Biochemist: The target is a bacterial DUF5615 domain-containing protein, and the binder is a nanobody.

Target sequence: MRFLADMGISPYTVRFLREQGYDAVHLRELKGQLLTDASILELARTERRILLTHDLDFGELMAASGARLPTVIVFRLRNMRPENVNRYLMGIIDRFGDQLRAGAMVSVTEAQVRIRSLPLSS

Starting nanobody: QVQLVESGGGLVQPGGSLRLSCAASGFTVSNHIMTWVRQAPGKGPEWIAVIFKDGQTLRTDSTKGRFTISRDNAKNTLYLQMTSLKPEDTALYYCAKTAILDLDFEYRGPGTQVTVSS

Predicted structure:
Amino acid sequence: MRFLADMGISPYTVRFLREQGYDAVHLRELKGQLLTDASILELARTERRILLTHDLDFGELMAASGARLPTVIVFRLRNMRPENVNRYLMGIIDRFGDQLRAGAMVSVTEAQVRIRSLPLSS
Amino acid sequence: QVQLVESGGGLVQPGGSLRLSCAASGFTVSNHIMTWVRQAPGKGPEWIAVIFKDGQTLRTDSTKGRFTISRDNAKNTLYLQMTSLKPEDTALYYCAKTAILDLDFEYRGPGTQVTVSS
Repeated sequence: MRFLADMGISPYTVRFLREQGYDAVHLRELKGQLLTDASILELARTERRILLTHDLDFGELMAASGARLPTVIVFRLRNMRPENVNRYLMGIIDRFGDQLRAGAMVSVTEAQVRIRSLPLSS
Repeated sequence: QVQLVESGGGLVQPGGSLRLSCAASGFTVSNHIMTWVRQAPGKGPEWIAVIFKDGQTLRTDSTKGRFTISRDNAKNTLYLQMTSLKPEDTALYYCAKTAILDLDFEYRGPGTQVTVSS
């Protein structure tokens, strides 16, 4: 399982994932700070990476495109500190690994984790 | 029937410039992520520069901004403009369709050799 974190996710979360044995890359490492959301999605899809983000706009883009990949996890936690993000992320990986590999849109709050199979607009 | 054919390589002195071309057939380059990759003798492949469908580009840090990717959609051709060439830039340079970081390309060309030597 492989990950791409955008600018809304701490580099510490990428380091944590690497320490857990995952192939994870932060967008900053690619100098991609100015990439559009559409280019970020195309990069994640092409590289077969799960996109980690704070940006709700990716849900609308995935719905409009009808794409089956990439899996996108949108963190909307009140506490976005890396330690808290990492805890939720590990829980999602442990519980929903097969759905994440198959293509899903995941929304995460302290109240709930919502997971929907891609494509969203079918 | 997808083909990528690189050209423009050769022997160049340190500090020199070179423009590599990648002629594509069987697909439209502007509809895909396109990548320049190099492979030096005895080393693994290294991505150099990427151009996205919308024309945004990324460059690897190792070239220190000396190499620029571009494309000409009318000619269905990808370019790599190389400047301030150094001996460590000696490698086989090839273009690839799709995949960047895992270097598992859907399609790649045979490459063009760049040799930087005095």

Where do they meet?

Structural biologist: Numbering each chain sequentially, the nanobody's CDR1 and CDR2 loops meet target L34 to E42, while CDR3 reaches target L43, T46 and E47, hydrophobic V25 and L30, and basic R2 and R48. These structures are predictions, and every verdict on binding is computed from them rather than measured. We compare each variant with the reference, the best design so far.

Biochemist: Is L101D with D104S deleterious to binding?

Structural biologist: Yes, it is predicted to be severely so. Binder L101 rests against target V25, L30 and E47, whereas binder D104 has no steady partner. The variant cannot be placed reliably. A charge against hydrophobic side chains is the likelier problem, though the changes are not separated.

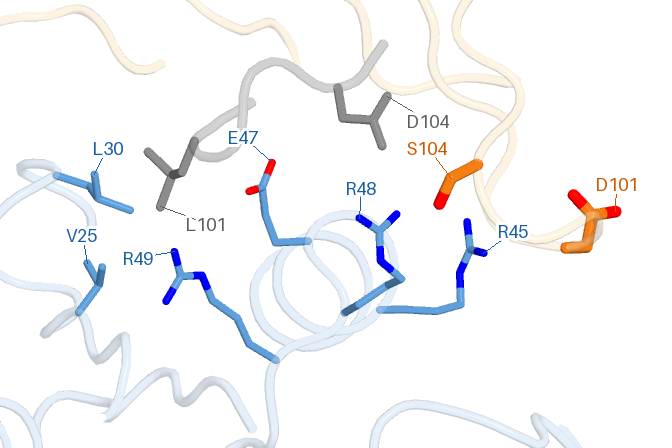
L101D and D104S overlaid on the reference pose near target V25, L30 and E47, with old side chains gray, new ones orange and target residues blue. Each close-up shows one of several predicted models, with close polar atoms joined by dashes; some don't hold up in repeat predictions, and the text doesn't count them.

Biochemist: If the reference acquires I100P, which way does binding move?

Structural biologist: Probably nowhere; the prediction stays flat. Binder I100 touches target L43 and makes a backbone hydrogen bond to target E47. Proline gives up both for contact with target L30, which binder W47 also gains. The trade seems even, so the start remains the reference.

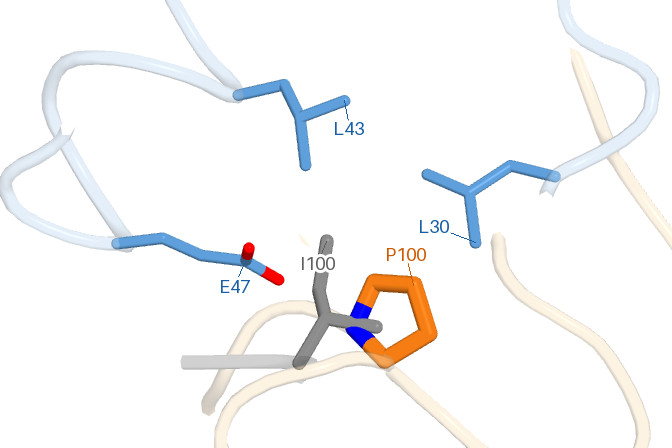
I100P beside target L30, L43 and E47.

Biochemist: Is binding enhanced by L58D with D102Y?

Structural biologist: No, predicted binding is greatly diminished. Binder L58 lies against target L35, and binder D102 forms salt bridges with target R2 and R48. The variant has no dependable pose. It charges a hydrophobic contact and swaps an acid for a bulky ring, and either could hurt.

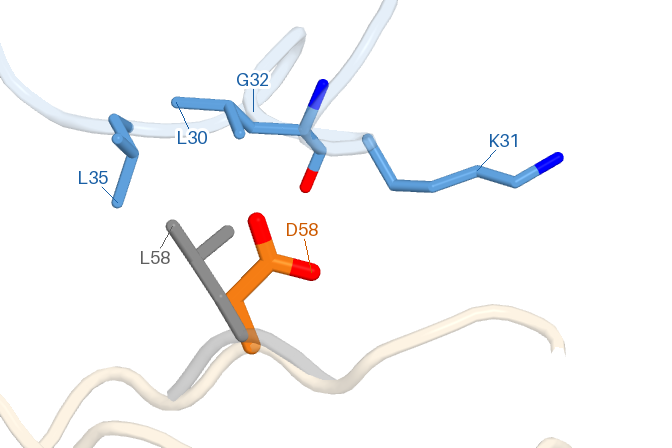
L58D overlaid on the reference pose near target L30, K31 and L35.

Biochemist: Could I33W cost the binder some grip?

Structural biologist: Yes, the modelled grip loosens sharply. Binder I33, in CDR1, sits against target E42. With tryptophan, no convincing complex emerges, which suggests too little room for a large ring beside that helix.

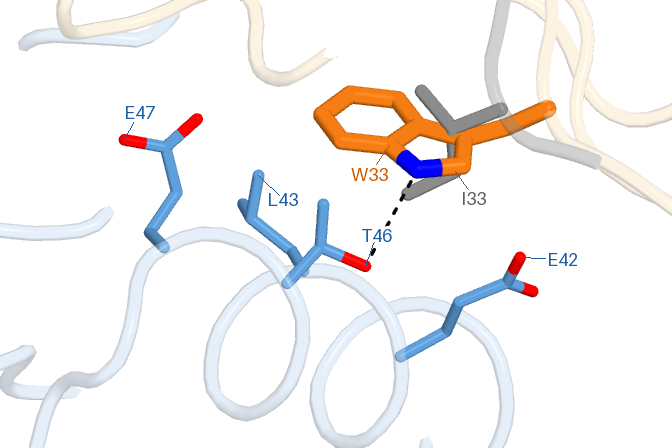
I33W beside target E42, L43 and T46.

Biochemist: Does L58F with D104I cost us anything?

Structural biologist: Yes, much of the predicted binding. Binder L58 touches target L35, binder D104 has no stable contact, and the variant's placement is uncertain. Phenylalanine may fit poorly where leucine sits, despite being hydrophobic, but an indirect effect of D104I on CDR3 is also possible.

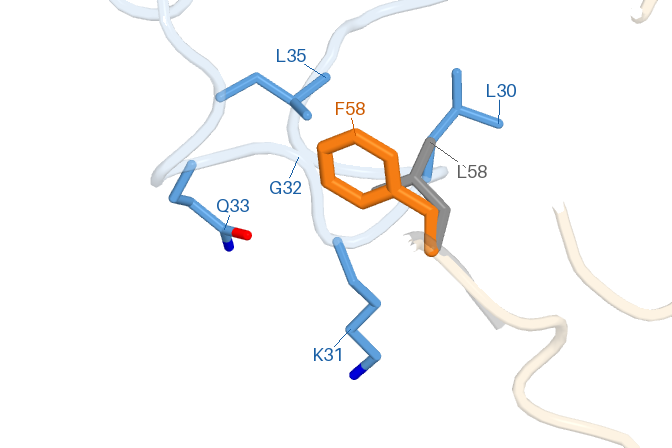
L58F overlaid on the reference pose near target L30, G32 and L35.

Biochemist: Is I100P with D102T deleterious?

Structural biologist: No, it is predicted to be highly advantageous, and this variant becomes the reference. Binder P100 loses isoleucine's backbone hydrogen bond but nestles against target L43 and E47. Binder T102 gives up the salt bridges, leans on target R2 and keeps the backbone bond to target E47. Since I100P alone is neutral, threonine appears decisive, at least alongside proline. Exposed salt bridges often contribute little, because water competes for the charges.

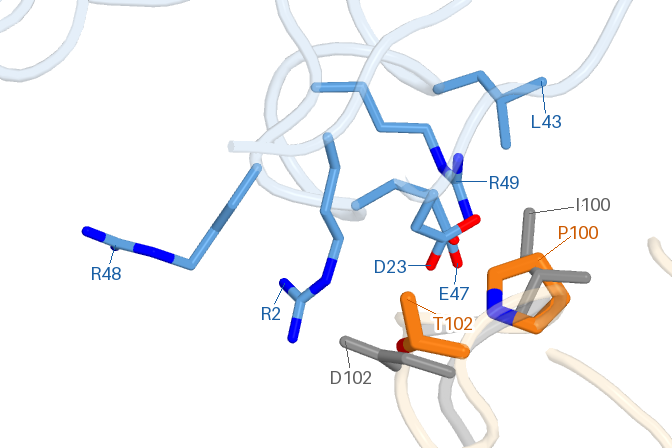
D102T and I100P beside target R2, L43, E47 and R48.

Biochemist: Suppose this reference acquires Q56S and T102D. Where does binding go?

Structural biologist: Steeply downward, by prediction. Binder Q56 hydrogen-bonds to the backbone of target L34 and T36, while the shorter serine only grazes target L35 and S39. Aspartate, unlike threonine, scarcely reaches target R2 and E47, and binder P100 loses target E47 too. Both loops seem to suffer.

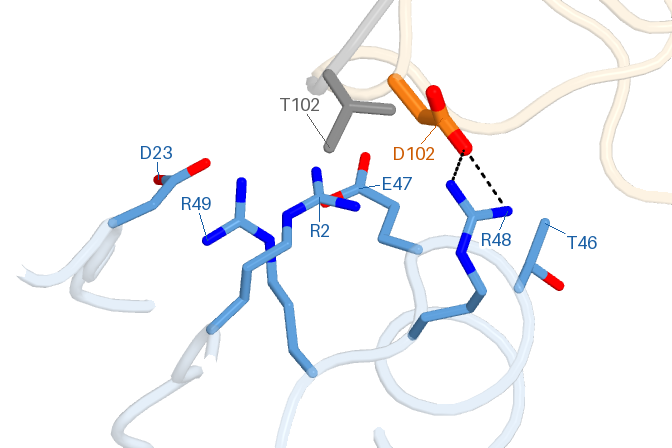
T102D beside target R2, E47 and R48.

Biochemist: Does P100Y enhance binding?

Structural biologist: No, computed binding is much diminished. Where proline touches target L43 and E47, tyrosine keeps the first and makes a backbone hydrogen bond to the second, but binder T98 loses target T46. Those shifts hardly explain so large a drop; perhaps proline's rigidity helps shape this CDR3.

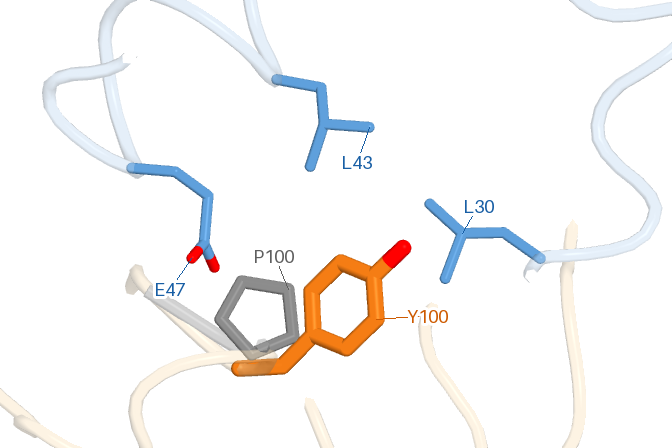
P100Y beside target L30, L43 and E47.

Biochemist: Could Q56Y loosen the grip?

Structural biologist: Yes, the predicted grip loosens. Tyrosine lies against target L34 and L35 but lacks glutamine's hydrogen bonds to the target backbone. Binder L58 also loses target L35, and binder P100 loses target E47. Hydrogen bonding seems to suit this spot better than aromatic bulk.

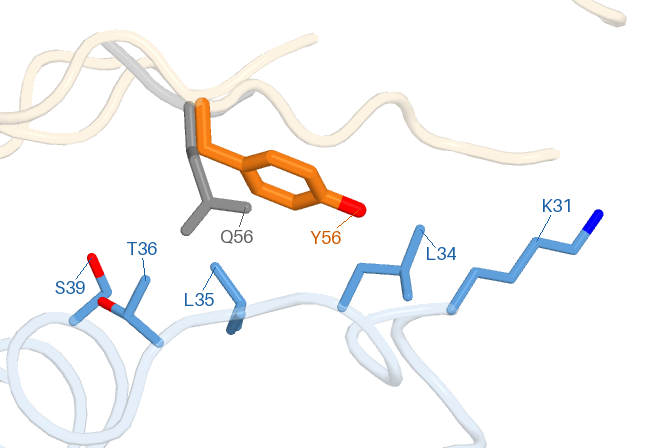
Q56Y beside target L34, L35 and T36.

Biochemist: Is there any cost to L58Y with T102Y?

Structural biologist: Yes, a heavy loss of binding is expected. In the reference, binder L58 meets target L35, and binder T102 meets target R2 and E47. The variant finds no trustworthy arrangement. Either ring might crowd its site, and I cannot divide the blame.

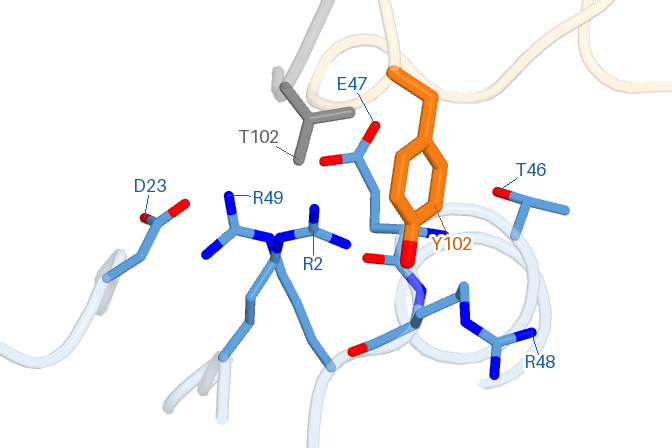
T102Y overlaid on the reference pose near target R2, E47 and R48.

Biochemist: Is L58Y deleterious when paired with A99K?

Structural biologist: Yes, strongly, in the prediction. Binder L58 contacts target L35, while binder A99 just brushes target T46 and E47. Both replacements add bulk, and lysine adds charge, but without a reliable complex the contacts cannot say which matters.

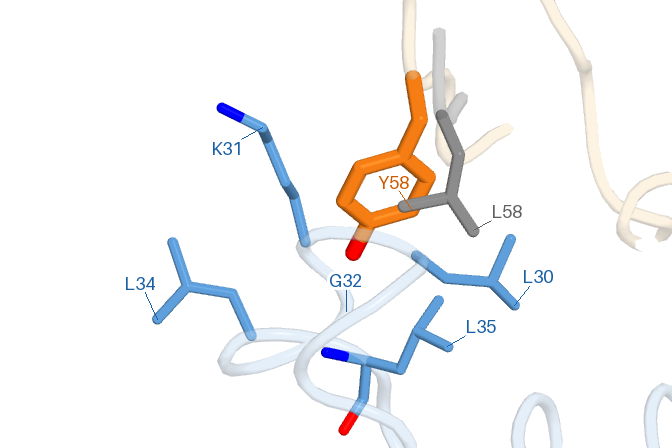
L58Y beside target L30, L34 and L35.

Biochemist: If the reference takes on I33L and F52Y, which direction does binding move?

Structural biologist: Far downward, the model suggests. Binder I33 touches target E42, L43 and T46, and binder F52, in CDR2, covers target L35, S39 and L43. The variant's pose is unresolved. Tyrosine's hydroxyl may be awkward on that largely hydrophobic patch, though this pair alone cannot establish it.

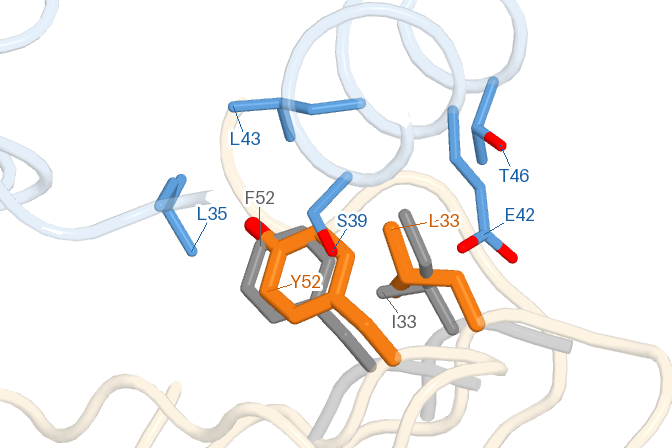
F52Y and I33L beside target L35, S39, E42 and L43.

Biochemist: Is binding enhanced by T98A with L101D?

Structural biologist: No, it is predicted to fall greatly, with no credible placement. Binder T98 normally touches target T46, and binder L101 covers target V25 and L30. Both variants with L101D fare badly, consistent with a need for a hydrophobic side chain, although neither isolates it.

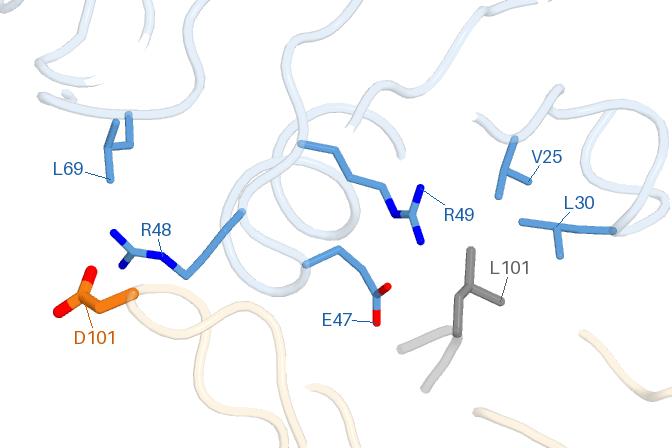
L101D overlaid on the reference pose near target V25, L30 and E47.

Biochemist: Could L101Y with T102V cost some grip?

Structural biologist: Yes, the computed grip weakens. Tyrosine keeps leucine's contacts and adds a backbone hydrogen bond with target R2. Valine touches target E47 but loses threonine's backbone bond to it and its contact with target R2. Binder W47, L58 and A99 gain contacts, while binder T98 and P100 lose theirs. CDR3 may be settling less favorably, through either change.

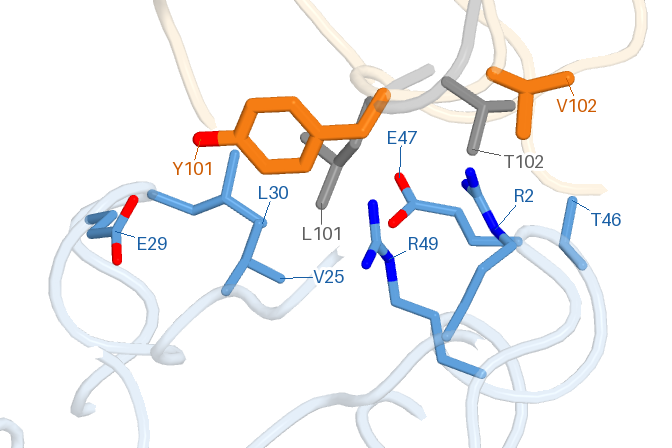
L101Y and T102V beside target R2, V25, L30 and E47.

Biochemist: Does F52L with A99H cost us anything?

Structural biologist: Yes, predicted binding drops a long way, and the new contacts are uncertain. Leucine removes the ring spanning target L35, S39 and L43, while histidine adds bulk where alanine skims target T46 and E47. Lost coverage and crowding are both plausible.

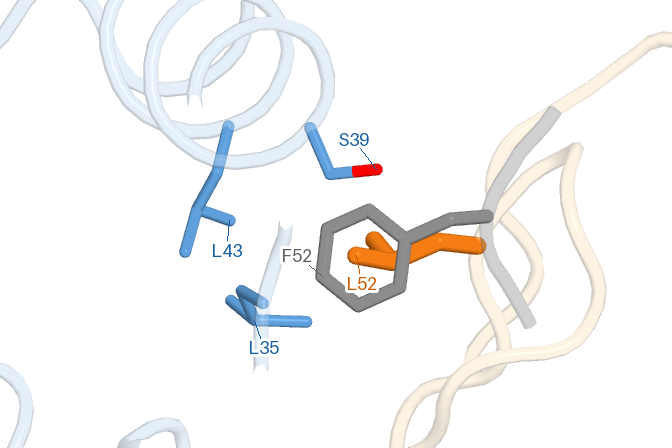
F52L beside target L35, S39 and L43.

Biochemist: Is A99K deleterious by itself?

Structural biologist: Yes, it is modelled as highly deleterious. Lysine makes fuller contact with target T46 than alanine does, and binder L101 gains target L43, so the contacts do not explain the loss. A long, charged side chain may be costly to accommodate, even near acidic target E47. This change could also account for its earlier result with L58Y.

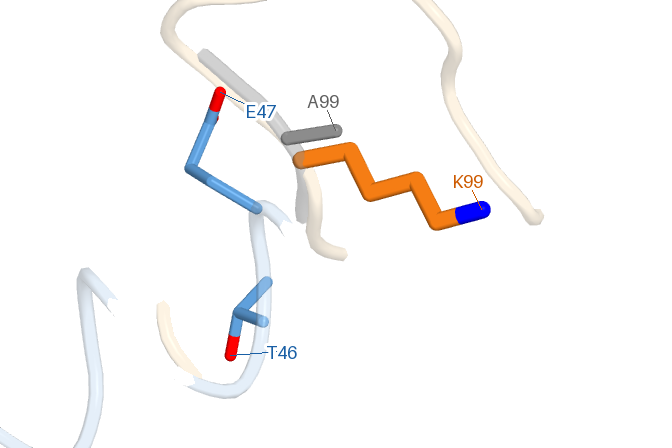
A99K beside target T46 and E47.

Biochemist: And if the reference acquires I33L alone, where does binding move?

Structural biologist: Upward, by prediction, making this the new reference. Leucine loses target T46, keeps target E42 and L43, and adds a backbone hydrogen bond to that glutamate. Binder K53 gains a backbone bond to it too, and binder F52 now touches it. Binder A99 takes over from T98 against target T46. Leucine's different branching may seat the loops better on the helix, and F52Y now looks responsible for the earlier paired loss.

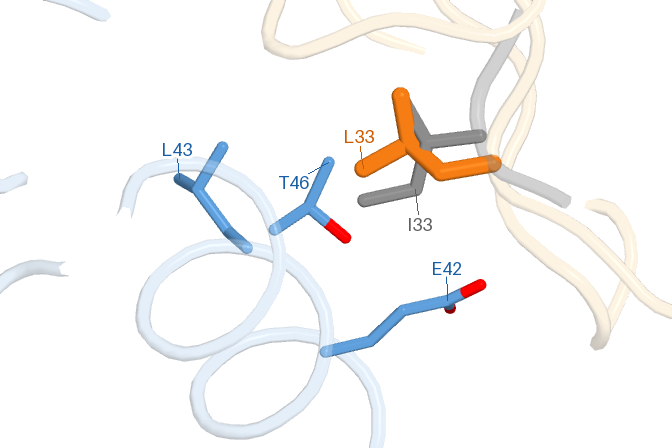
I33L beside target E42, L43 and T46.

Biochemist: Is binding enhanced by Q56D with T98G?

Structural biologist: Yes, predicted binding is enhanced, and both changes are kept. Binder Q56 by now hydrogen-bonds to target T36 and S39. Aspartate preserves those bonds and the contact with target L35, loses the backbone bond to target L34, and fits against target S39. Glycine, like threonine, only skims target T46, and binder K53 loses its packing against target E42. The contacts give no clear reason for the gain, and neither change can claim it alone.

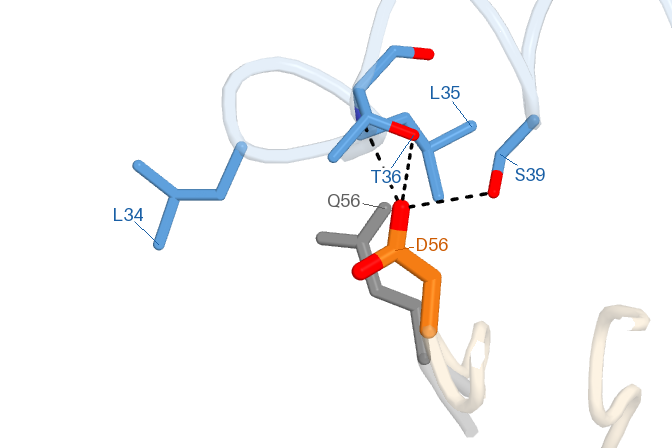
Q56D beside target L34, L35, T36 and S39.

Biochemist: Which design is best overall?

Structural biologist: The one carrying I33L, Q56D, T98G, I100P and D102T. It is predicted to bind far better than the start, with a confidently modelled interface.

Its sequence is: QVQLVESGGGLVQPGGSLRLSCAASGFTVSNHLMTWVRQAPGKGPEWIAVIFKDGDTLRTDSTKGRFTISRDNAKNTLYLQMTSLKPEDTALYYCAKGAPLTLDFEYRGPGTQVTVSS

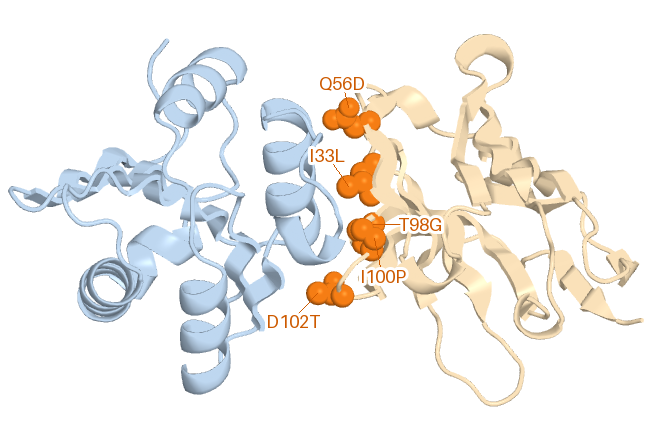
The whole final complex, with the target pale blue, the binder pale orange and side chains that differ from the start as orange spheres.

Biochemist: So what does this target want from a binder?

Structural biologist: The predictions favor closely fitting hydrophobic side chains flanked by hydrogen bonds. Binder L33 and F52 cover the target helix around E42 and L43, binder L58 meets target L30 and L35, and binder L101 covers target V25 and L30. Hydrogen-bond acceptors suit binder positions 54 and 56, facing target T36 and S39, while the binder's framework D61 pairs with target K31. In CDR3, they favor small residues at 98 and 99, proline at 100 together with threonine at 102, and backbone bonds to target E47.

They disfavor tryptophan at binder position 33, lysine at 99, and tyrosine at 56 or 100. Less certainly, because the evidence comes from paired changes, they also argue against replacing binder F52 or L58, putting an acid at 101, or placing a large ring at 102.